Student: What surface does this 65-residue minibinder cover on its target, a DUF1836 domain-containing protein from Erysipelothrix sp.?

The target sequence is: MKDYEEWVKRLMNFRLPRFDELPEIALYLDQVIEYVNEVLADLHQDKREVITRSMVNNYVKHKIMPAPHKKRYTNEHIAYIIVISTFKSIMSLNNIDVGIQSVLSGMEPKLGYDVFVEYVESSIRGTIARILREEDSKWEPAHDGMVLLPLKIASLTFAGKTLIDNFFDTKEEKI

The starting binder is: SKMSEEEKEAVAEFLKKIEEAFKKKDIKKLNRLVLQVNKNKKISLKSKEKLADLAGELQEIIYGQ

Structure prediction before any mutation:
Amino acid sequence: MKDYEEWVKRLMNFRLPRFDELPEIALYLDQVIEYVNEVLADLHQDKREVITRSMVNNYVKHKIMPAPHKKRYTNEHIAYIIVISTFKSIMSLNNIDVGIQSVLSGMEPKLGYDVFVEYVESSIRGTIARILREEDSKWEPAHDGMVLLPLKIASLTFAGKTLIDNFFDTKEEKI
Amino acid sequence: SKMSEEEKEAVAEFLKKIEEAFKKKDIKKLNRLVLQVNKNKKISLKSKEKLADLAGELQEIIYGQ
Repeated sequence: MKDYEEWVKRLMNFRLPRFDELPEIALYLDQVIEYVNEVLADLHQDKREVITRSMVNNYVKHKIMPAPHKKRYTNEHIAYIIVISTFKSIMSLNNIDVGIQSVLSGMEPKLGYDVFVEYVESSIRGTIARILREEDSKWEPAHDGMVLLPLKIASLTFAGKTLIDNFFDTKEEKI
Repeated sequence: SKMSEEEKEAVAEFLKKIEEAFKKKDIKKLNRLVLQVNKNKKISLKSKEKLADLAGELQEIIYGQ
């Protein structure tokens, strides 16, 4: 109760790395998993690990992200993993893939990833501000339009789900 | 290519930590060390790549045992 409220206040400052802040070196799968779990840790009060080897292998098998080269994952691969892992809890992998392809039809991958980060961050802060009846931050990203509507909706849904899951201390089955 | 003395010291320290983690078969520590290497401002990109490759190869050896 007090711990949840304190965690919510800390979540207002939740940040995802921008594309330029992603690891500049190509990484092996377990190194990627360590990194992504570190990046996503603050989304859970218990700082549970979110992503596994099995999950990433599944994303590659179903061609939702590019395959690694010689067992190495670049910053572009890591960006895919962050996007997919963020939205996996609120929509199907097929719909995530459709959404990614839609954004990439109109944007370079680096820009598309940074726009995704902006929507997630602003949606979390805006949702918390509304729930706590505090001053609204300007949570809408600079990029907008009908092609980004699914991303805007998914980001708001993700913010709500993150908040409610952590209120009830929800535990997801590990894959 | 020629490394500064500051870079040489940082690389040597990470090599020692990587060796210690490998001897203990501590895969989690190997992974965390690579992330620490990536964040280190004293280490060139080329040296970071070599350290990450080494740690990854050592991890594969542990899995194969």

Tutor: Its second and third helices lie across a target loop, Pro23 to Tyr28, and the largely acidic helical stretch from Asp30 to Glu38. Every structure and change in binding here is computed, not measured.

Student: Does mutating glutamate 57 to aspartate make this a better binder?

Tutor: No, a worse one, by prediction. Both side chains, on the third helix, only graze target Tyr28. Elsewhere, binder Lys28 stops packing against target Glu34, but the contacts offer no clear explanation. The starting design remains the baseline.

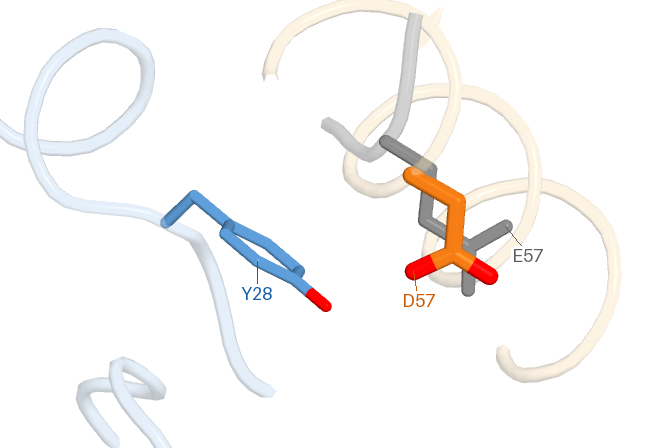
Glutamate 57 to aspartate near target Tyr28, with the old side chain gray, the new one orange and target residues blue. Dashes in these pictures mark polar contacts in a single prediction; the description keeps to bonds found in a majority of the models.

Student: Tyrosine 63 to arginine: keep or toss, binding-wise?

Tutor: Keep; predicted binding improves, and this mutant becomes the baseline. Near the end of the third helix, tyrosine packs against target Asp30 and hydrogen-bonds to it. Arginine forms a salt bridge there instead. That pairing seems to outweigh both the nearby positive charge of target Arg53 and the loss of binder Gln59's hydrogen bond to Asp30.

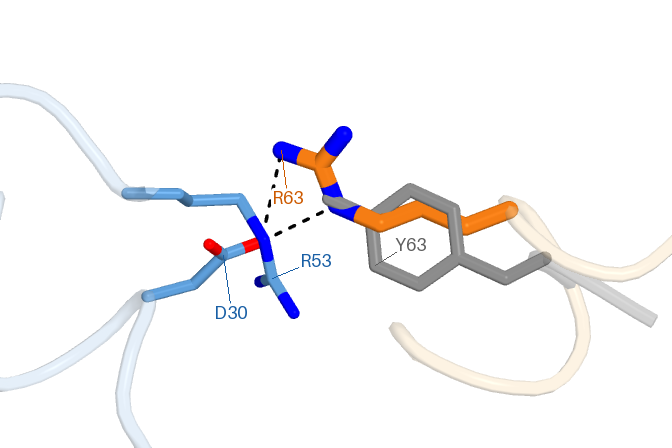
Tyrosine 63 to arginine, with target Asp30 and Arg53.

Student: Is the glycine 56 to leucine mutant a stronger binder?

Tutor: No, it is predicted to be far weaker. Glycine, in the third helix, lies just within reach of target Tyr28 and Gln31. Leucine rests on Tyr28, and binder Leu45 and Asp53 gain contacts, but binder Gln59 and Glu60 lose their packing on target Asp30 and Tyr28, respectively. The bulk may disturb how the helix sits. Glycine stays.

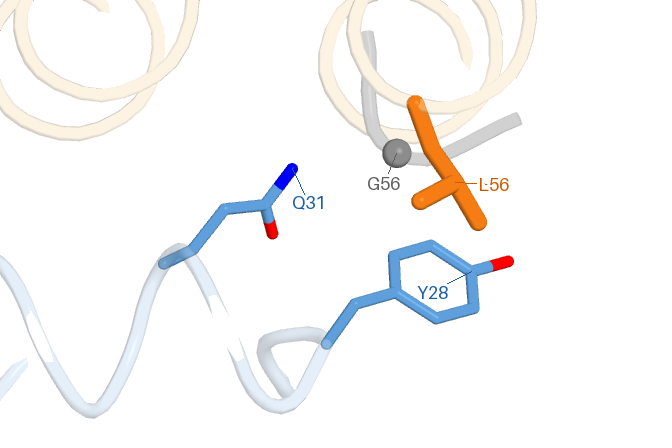
Glycine 56 to leucine, with target Tyr28 and Gln31.

Student: After leucine 35 to alanine, how well does the binder bind?

Tutor: Much less well, the prediction says. Leu35, on the second helix, lies against target Glu34 and Tyr35, while the mutant has no reliably modelled placement. A methyl group presumably cannot cover the surface that leucine does. Leu35 is retained.

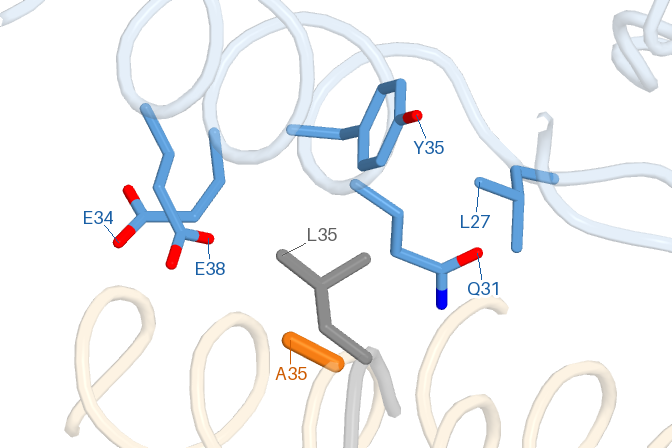
Leucine 35 to alanine, with target Leu27, Gln31, Glu34, Tyr35 and Glu38.

Student: Say whether alanine 52 to glycine hurts or helps binding.

Tutor: Neither; computed binding is about the same. This third-helix alanine hydrogen-bonds through its backbone to target Gln31, whereas glycine only brushes target Ile25, Tyr28 and Gln31. Apparently neither the methyl group nor that bond counts for much here. The baseline keeps alanine.

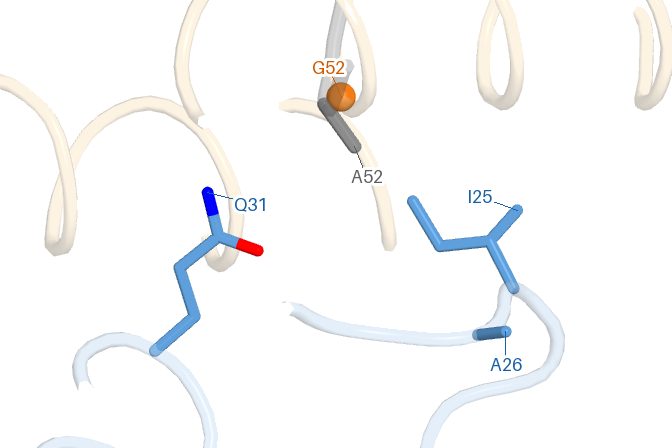
Alanine 52 to glycine, with target Ile25, Ala26 and Gln31.

Student: Tell me plainly whether alanine 52 to arginine helps or harms.

Tutor: It helps predicted binding and joins the baseline. Arginine preserves the backbone bond to target Gln31, packs against target Ile25 and Tyr28, and hydrogen-bonds to the backbone of target Ala26. Binder Asp53 also gains packing and a hydrogen bond with Tyr28, while binder Glu60 loses its packing there. A long stem with a polar tip seems to suit this loop, despite the like charge of target Arg72 nearby.

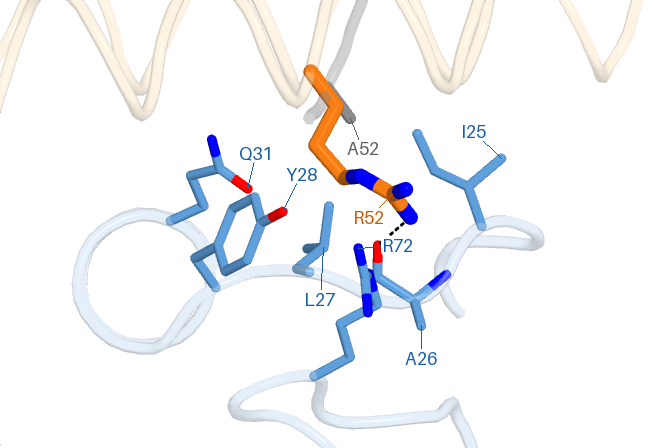
Alanine 52 to arginine, with target Ile25, Ala26, Tyr28, Gln31 and Arg72.

Student: Does aspartate 53 to methionine make it a better binder?

Tutor: No, a far worse one in the prediction. Asp53, on the third helix, sits against target Tyr28 and hydrogen-bonds to it. With methionine, no dependable bound arrangement emerges. Its longer, greasy side chain is probably a poor substitute for a carboxylate as a hydrogen-bond partner. Aspartate stays.

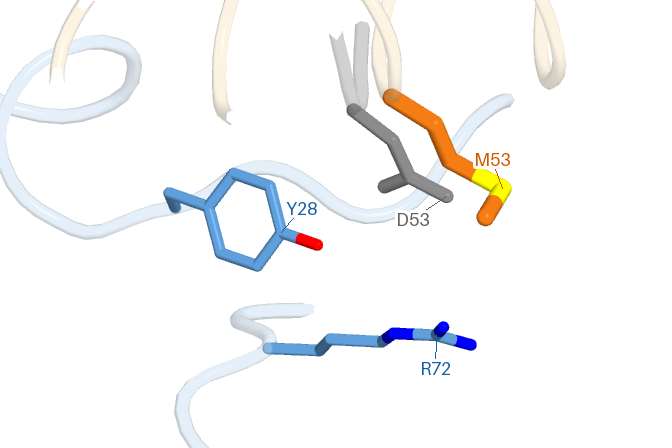
Aspartate 53 to methionine, with target Tyr28 and Arg72.

Student: Asparagine 38 to aspartate: keep or toss?

Tutor: Keep; modelled binding improves, making this the baseline. Asparagine, on the second helix, packs against target Pro23 and Ile25 and hydrogen-bonds to the backbone of target Glu24. Aspartate retains all that, adding packing on Glu24 and a bond to the Ile25 backbone. A carboxylate accepts hydrogen bonds well from backbone NH groups, which may outweigh repulsion from Glu24's side chain.

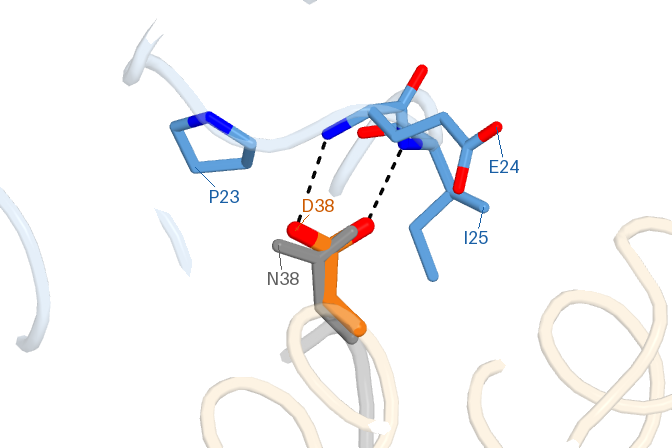
Asparagine 38 to aspartate, with target Pro23, Glu24 and Ile25.

Student: Is the mutant with leucine 35 to tyrosine and aspartate 53 to glutamate a stronger binder?

Tutor: No, it is expected to be much weaker. In the baseline, Leu35 packs against target Glu34 and Tyr35, while Asp53 packs and hydrogen-bonds with target Tyr28 and forms a salt bridge with target Arg72. The mutant's placement is uncertain. Both side chains grow and might no longer fit, but neither can be singled out. Both mutations are dropped.

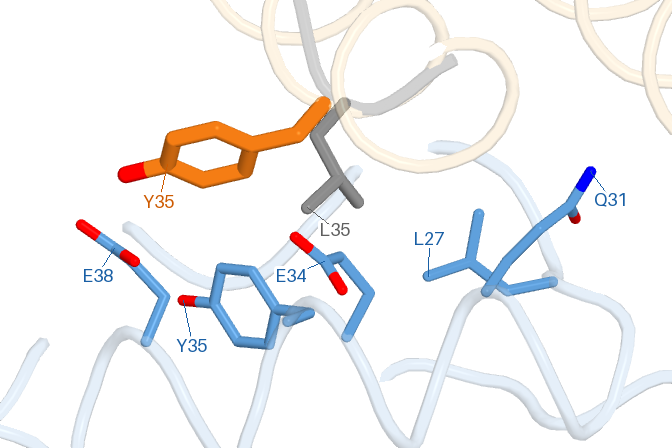
Leucine 35 to tyrosine, with target Leu27, Gln31, Glu34, Tyr35 and Glu38.

Student: After lysine 28 to leucine together with leucine 35 to aspartate, how well does it bind?

Tutor: Probably far less well, and the prediction settles on no trustworthy complex. Binder Lys28, on the second helix, normally forms salt bridges with target Glu34 and Glu49, which leucine cannot do. Aspartate at 35 would replace hydrophobic packing with a negative charge beside Glu34. Either could be responsible, and the baseline takes neither.

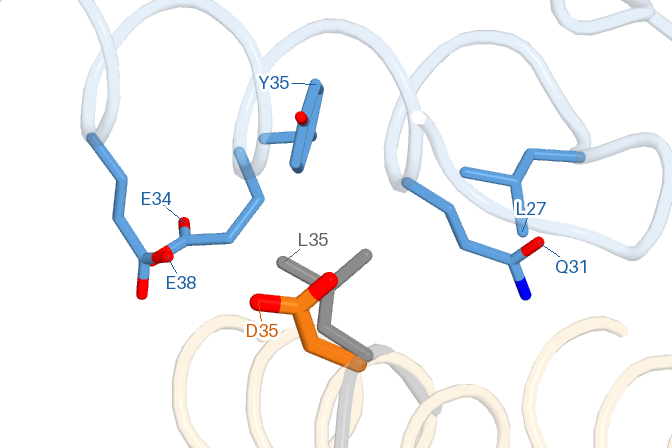
Leucine 35 to aspartate, overlaid on the baseline's pose, with target Leu27, Gln31, Glu34, Tyr35 and Glu38.

Student: Say whether glutamine 59 to methionine hurts or helps.

Tutor: It hurts predicted binding badly. In the current baseline, Gln59 on the third helix again hydrogen-bonds to target Asp30, besides packing against it. Methionine keeps only the packing, and binder Arg52 loses its backbone bond to target Gln31. Covering a carboxylate with a side chain that cannot donate a hydrogen bond is plausibly costly. Glutamine remains.

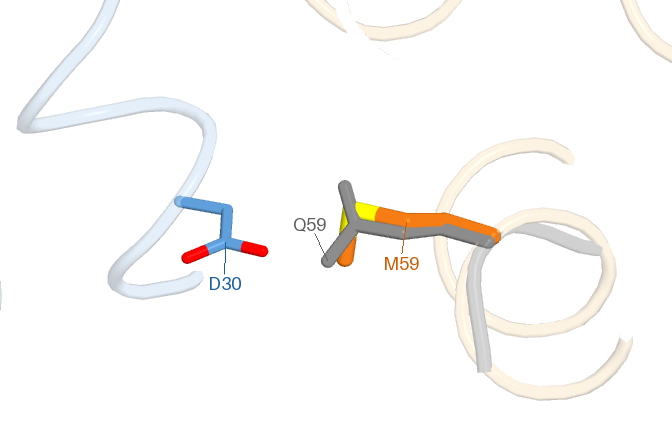
Glutamine 59 to methionine, with target Asp30.

Student: Tell me plainly whether aspartate 38 to tyrosine helps or harms.

Tutor: It harms computed binding greatly. Tyrosine still touches target Pro23 and Ile25, but gives up aspartate's hydrogen bonds to the loop backbone and its packing on target Glu24. Binder Leu45 also loses Glu24, though binder Arg52 picks up target Leu27. The site appears to favor a compact hydrogen-bond acceptor over a large ring, so Asp38 stays.

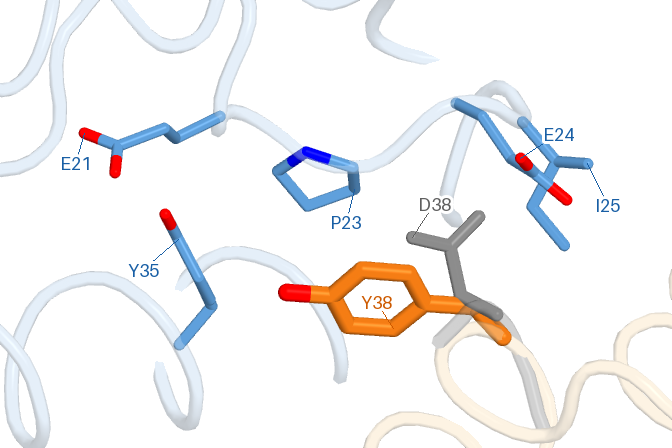
Aspartate 38 to tyrosine, with target Pro23, Glu24, Ile25 and Tyr35.

Student: Do glutamine 36 to lysine and arginine 63 to glutamate together make a better binder?

Tutor: Yes, they are predicted to, and both enter the baseline. Position 36, on the second helix, makes no lasting target contact with either side chain. At 63, arginine pairs with target Asp30 while sitting near target Arg53; glutamate does the reverse, pairing with Arg53 near the like charge of Asp30. Either charge thus finds a partner. The swap may explain the gain, but an indirect effect of Lys36 cannot be excluded.

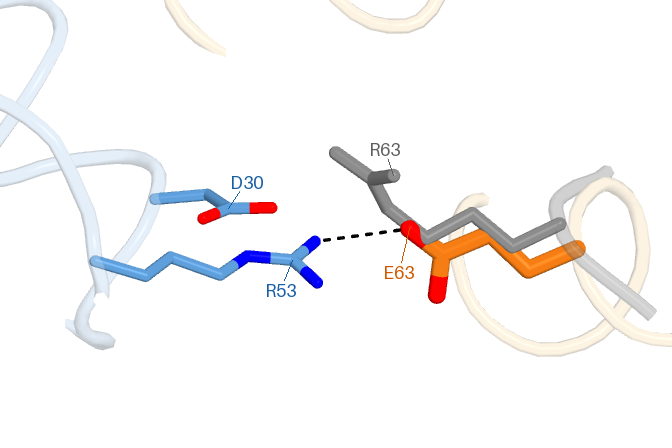
Arginine 63 to glutamate, with target Asp30 and Arg53.

Student: Lysine 28 to arginine: keep or toss?

Tutor: Either; predicted binding is essentially unaffected. Like lysine, arginine packs against target Glu34 and forms salt bridges with it and target Glu49. The positive charge seems to matter more than which group carries it. The baseline stays with lysine.

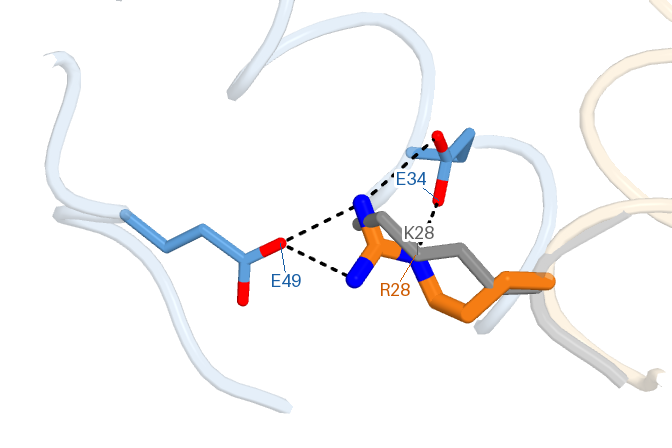
Lysine 28 to arginine, with target Glu34 and Glu49.

Student: Is the arginine 52 to leucine mutant a stronger binder?

Tutor: No, a far weaker one as modelled. Leucine packs against target Ile25, Leu27, Tyr28 and Arg72, but arginine's hydrogen bonds with target Ala26 and Gln31 are gone. Binder Glu49 and Asp53 gain salt bridges with Arg72, while Glu49 leaves Ile25. Since glycine loses the Gln31 bond harmlessly, the likelier cost is the polar tip that reaches Ala26. Arg52 is kept.

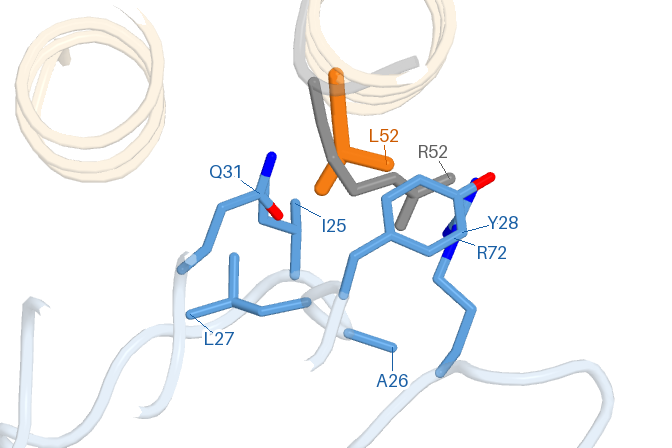
Arginine 52 to leucine, with target Ile25, Ala26, Leu27, Tyr28, Gln31 and Arg72.

Student: After aspartate 53 to alanine, how well does it bind?

Tutor: Much less well, by prediction. Aspartate hydrogen-bonds to target Tyr28, which alanine scarcely reaches. Since both small alanine and long methionine fare poorly, the missing carboxylate is a likelier cause than size alone. The baseline is unchanged.

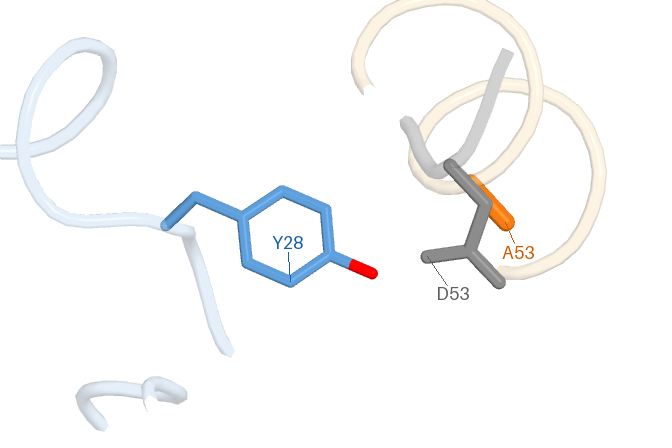
Aspartate 53 to alanine, with target Tyr28.

Student: Which design comes out best overall?

Tutor: The one carrying glutamine 36 to lysine, asparagine 38 to aspartate, alanine 52 to arginine and tyrosine 63 to glutamate, by way of arginine. It is predicted to bind far better than the start, with a confidently modelled interface.

Its sequence is: SKMSEEEKEAVAEFLKKIEEAFKKKDIKKLNRLVLKVDKNKKISLKSKEKLRDLAGELQEIIEGQ

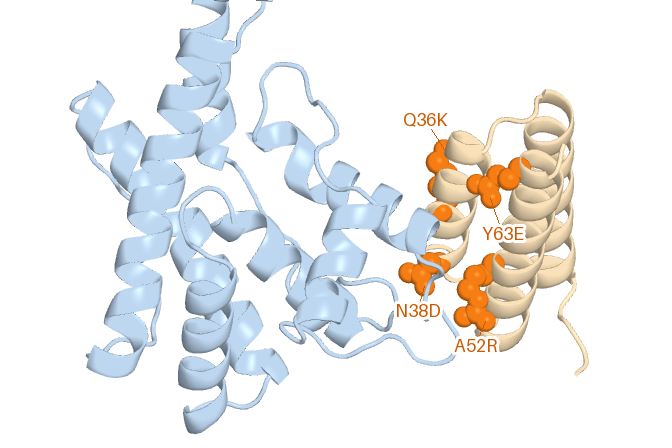
The final complex, with the target pale blue, the binder pale orange and side chains that differ from the start as orange spheres.

Student: So what does this target want from a binder?

Tutor: The predictions favor polar groups matched to the target's loop: a compact acceptor, Asp38, for the Glu24 and Ile25 backbone; a long donor, Arg52, for the Ala26 backbone; and Asp53 for Tyr28. Along the target's helix, they favor Leu35 packed against Glu34 and Tyr35, lysine or arginine at binder position 28 for Glu34 and Glu49, and Gln59 bonded to Asp30. Binder position 63 suits a charge, with glutamate facing target Arg53 in the best design, alongside Lys36.

Binder Asn31, Arg32, Val34, Leu45, Lys48 and Glu49 also line the interface, though no mutant tests them. On the binder, the predictions argue against shrinking Leu35, shortening Glu57, adding bulk at Gly56, and trading the hydrogen-bonding side chains at 38, 52, 53 or 59 for hydrophobic ones, even when that adds packing.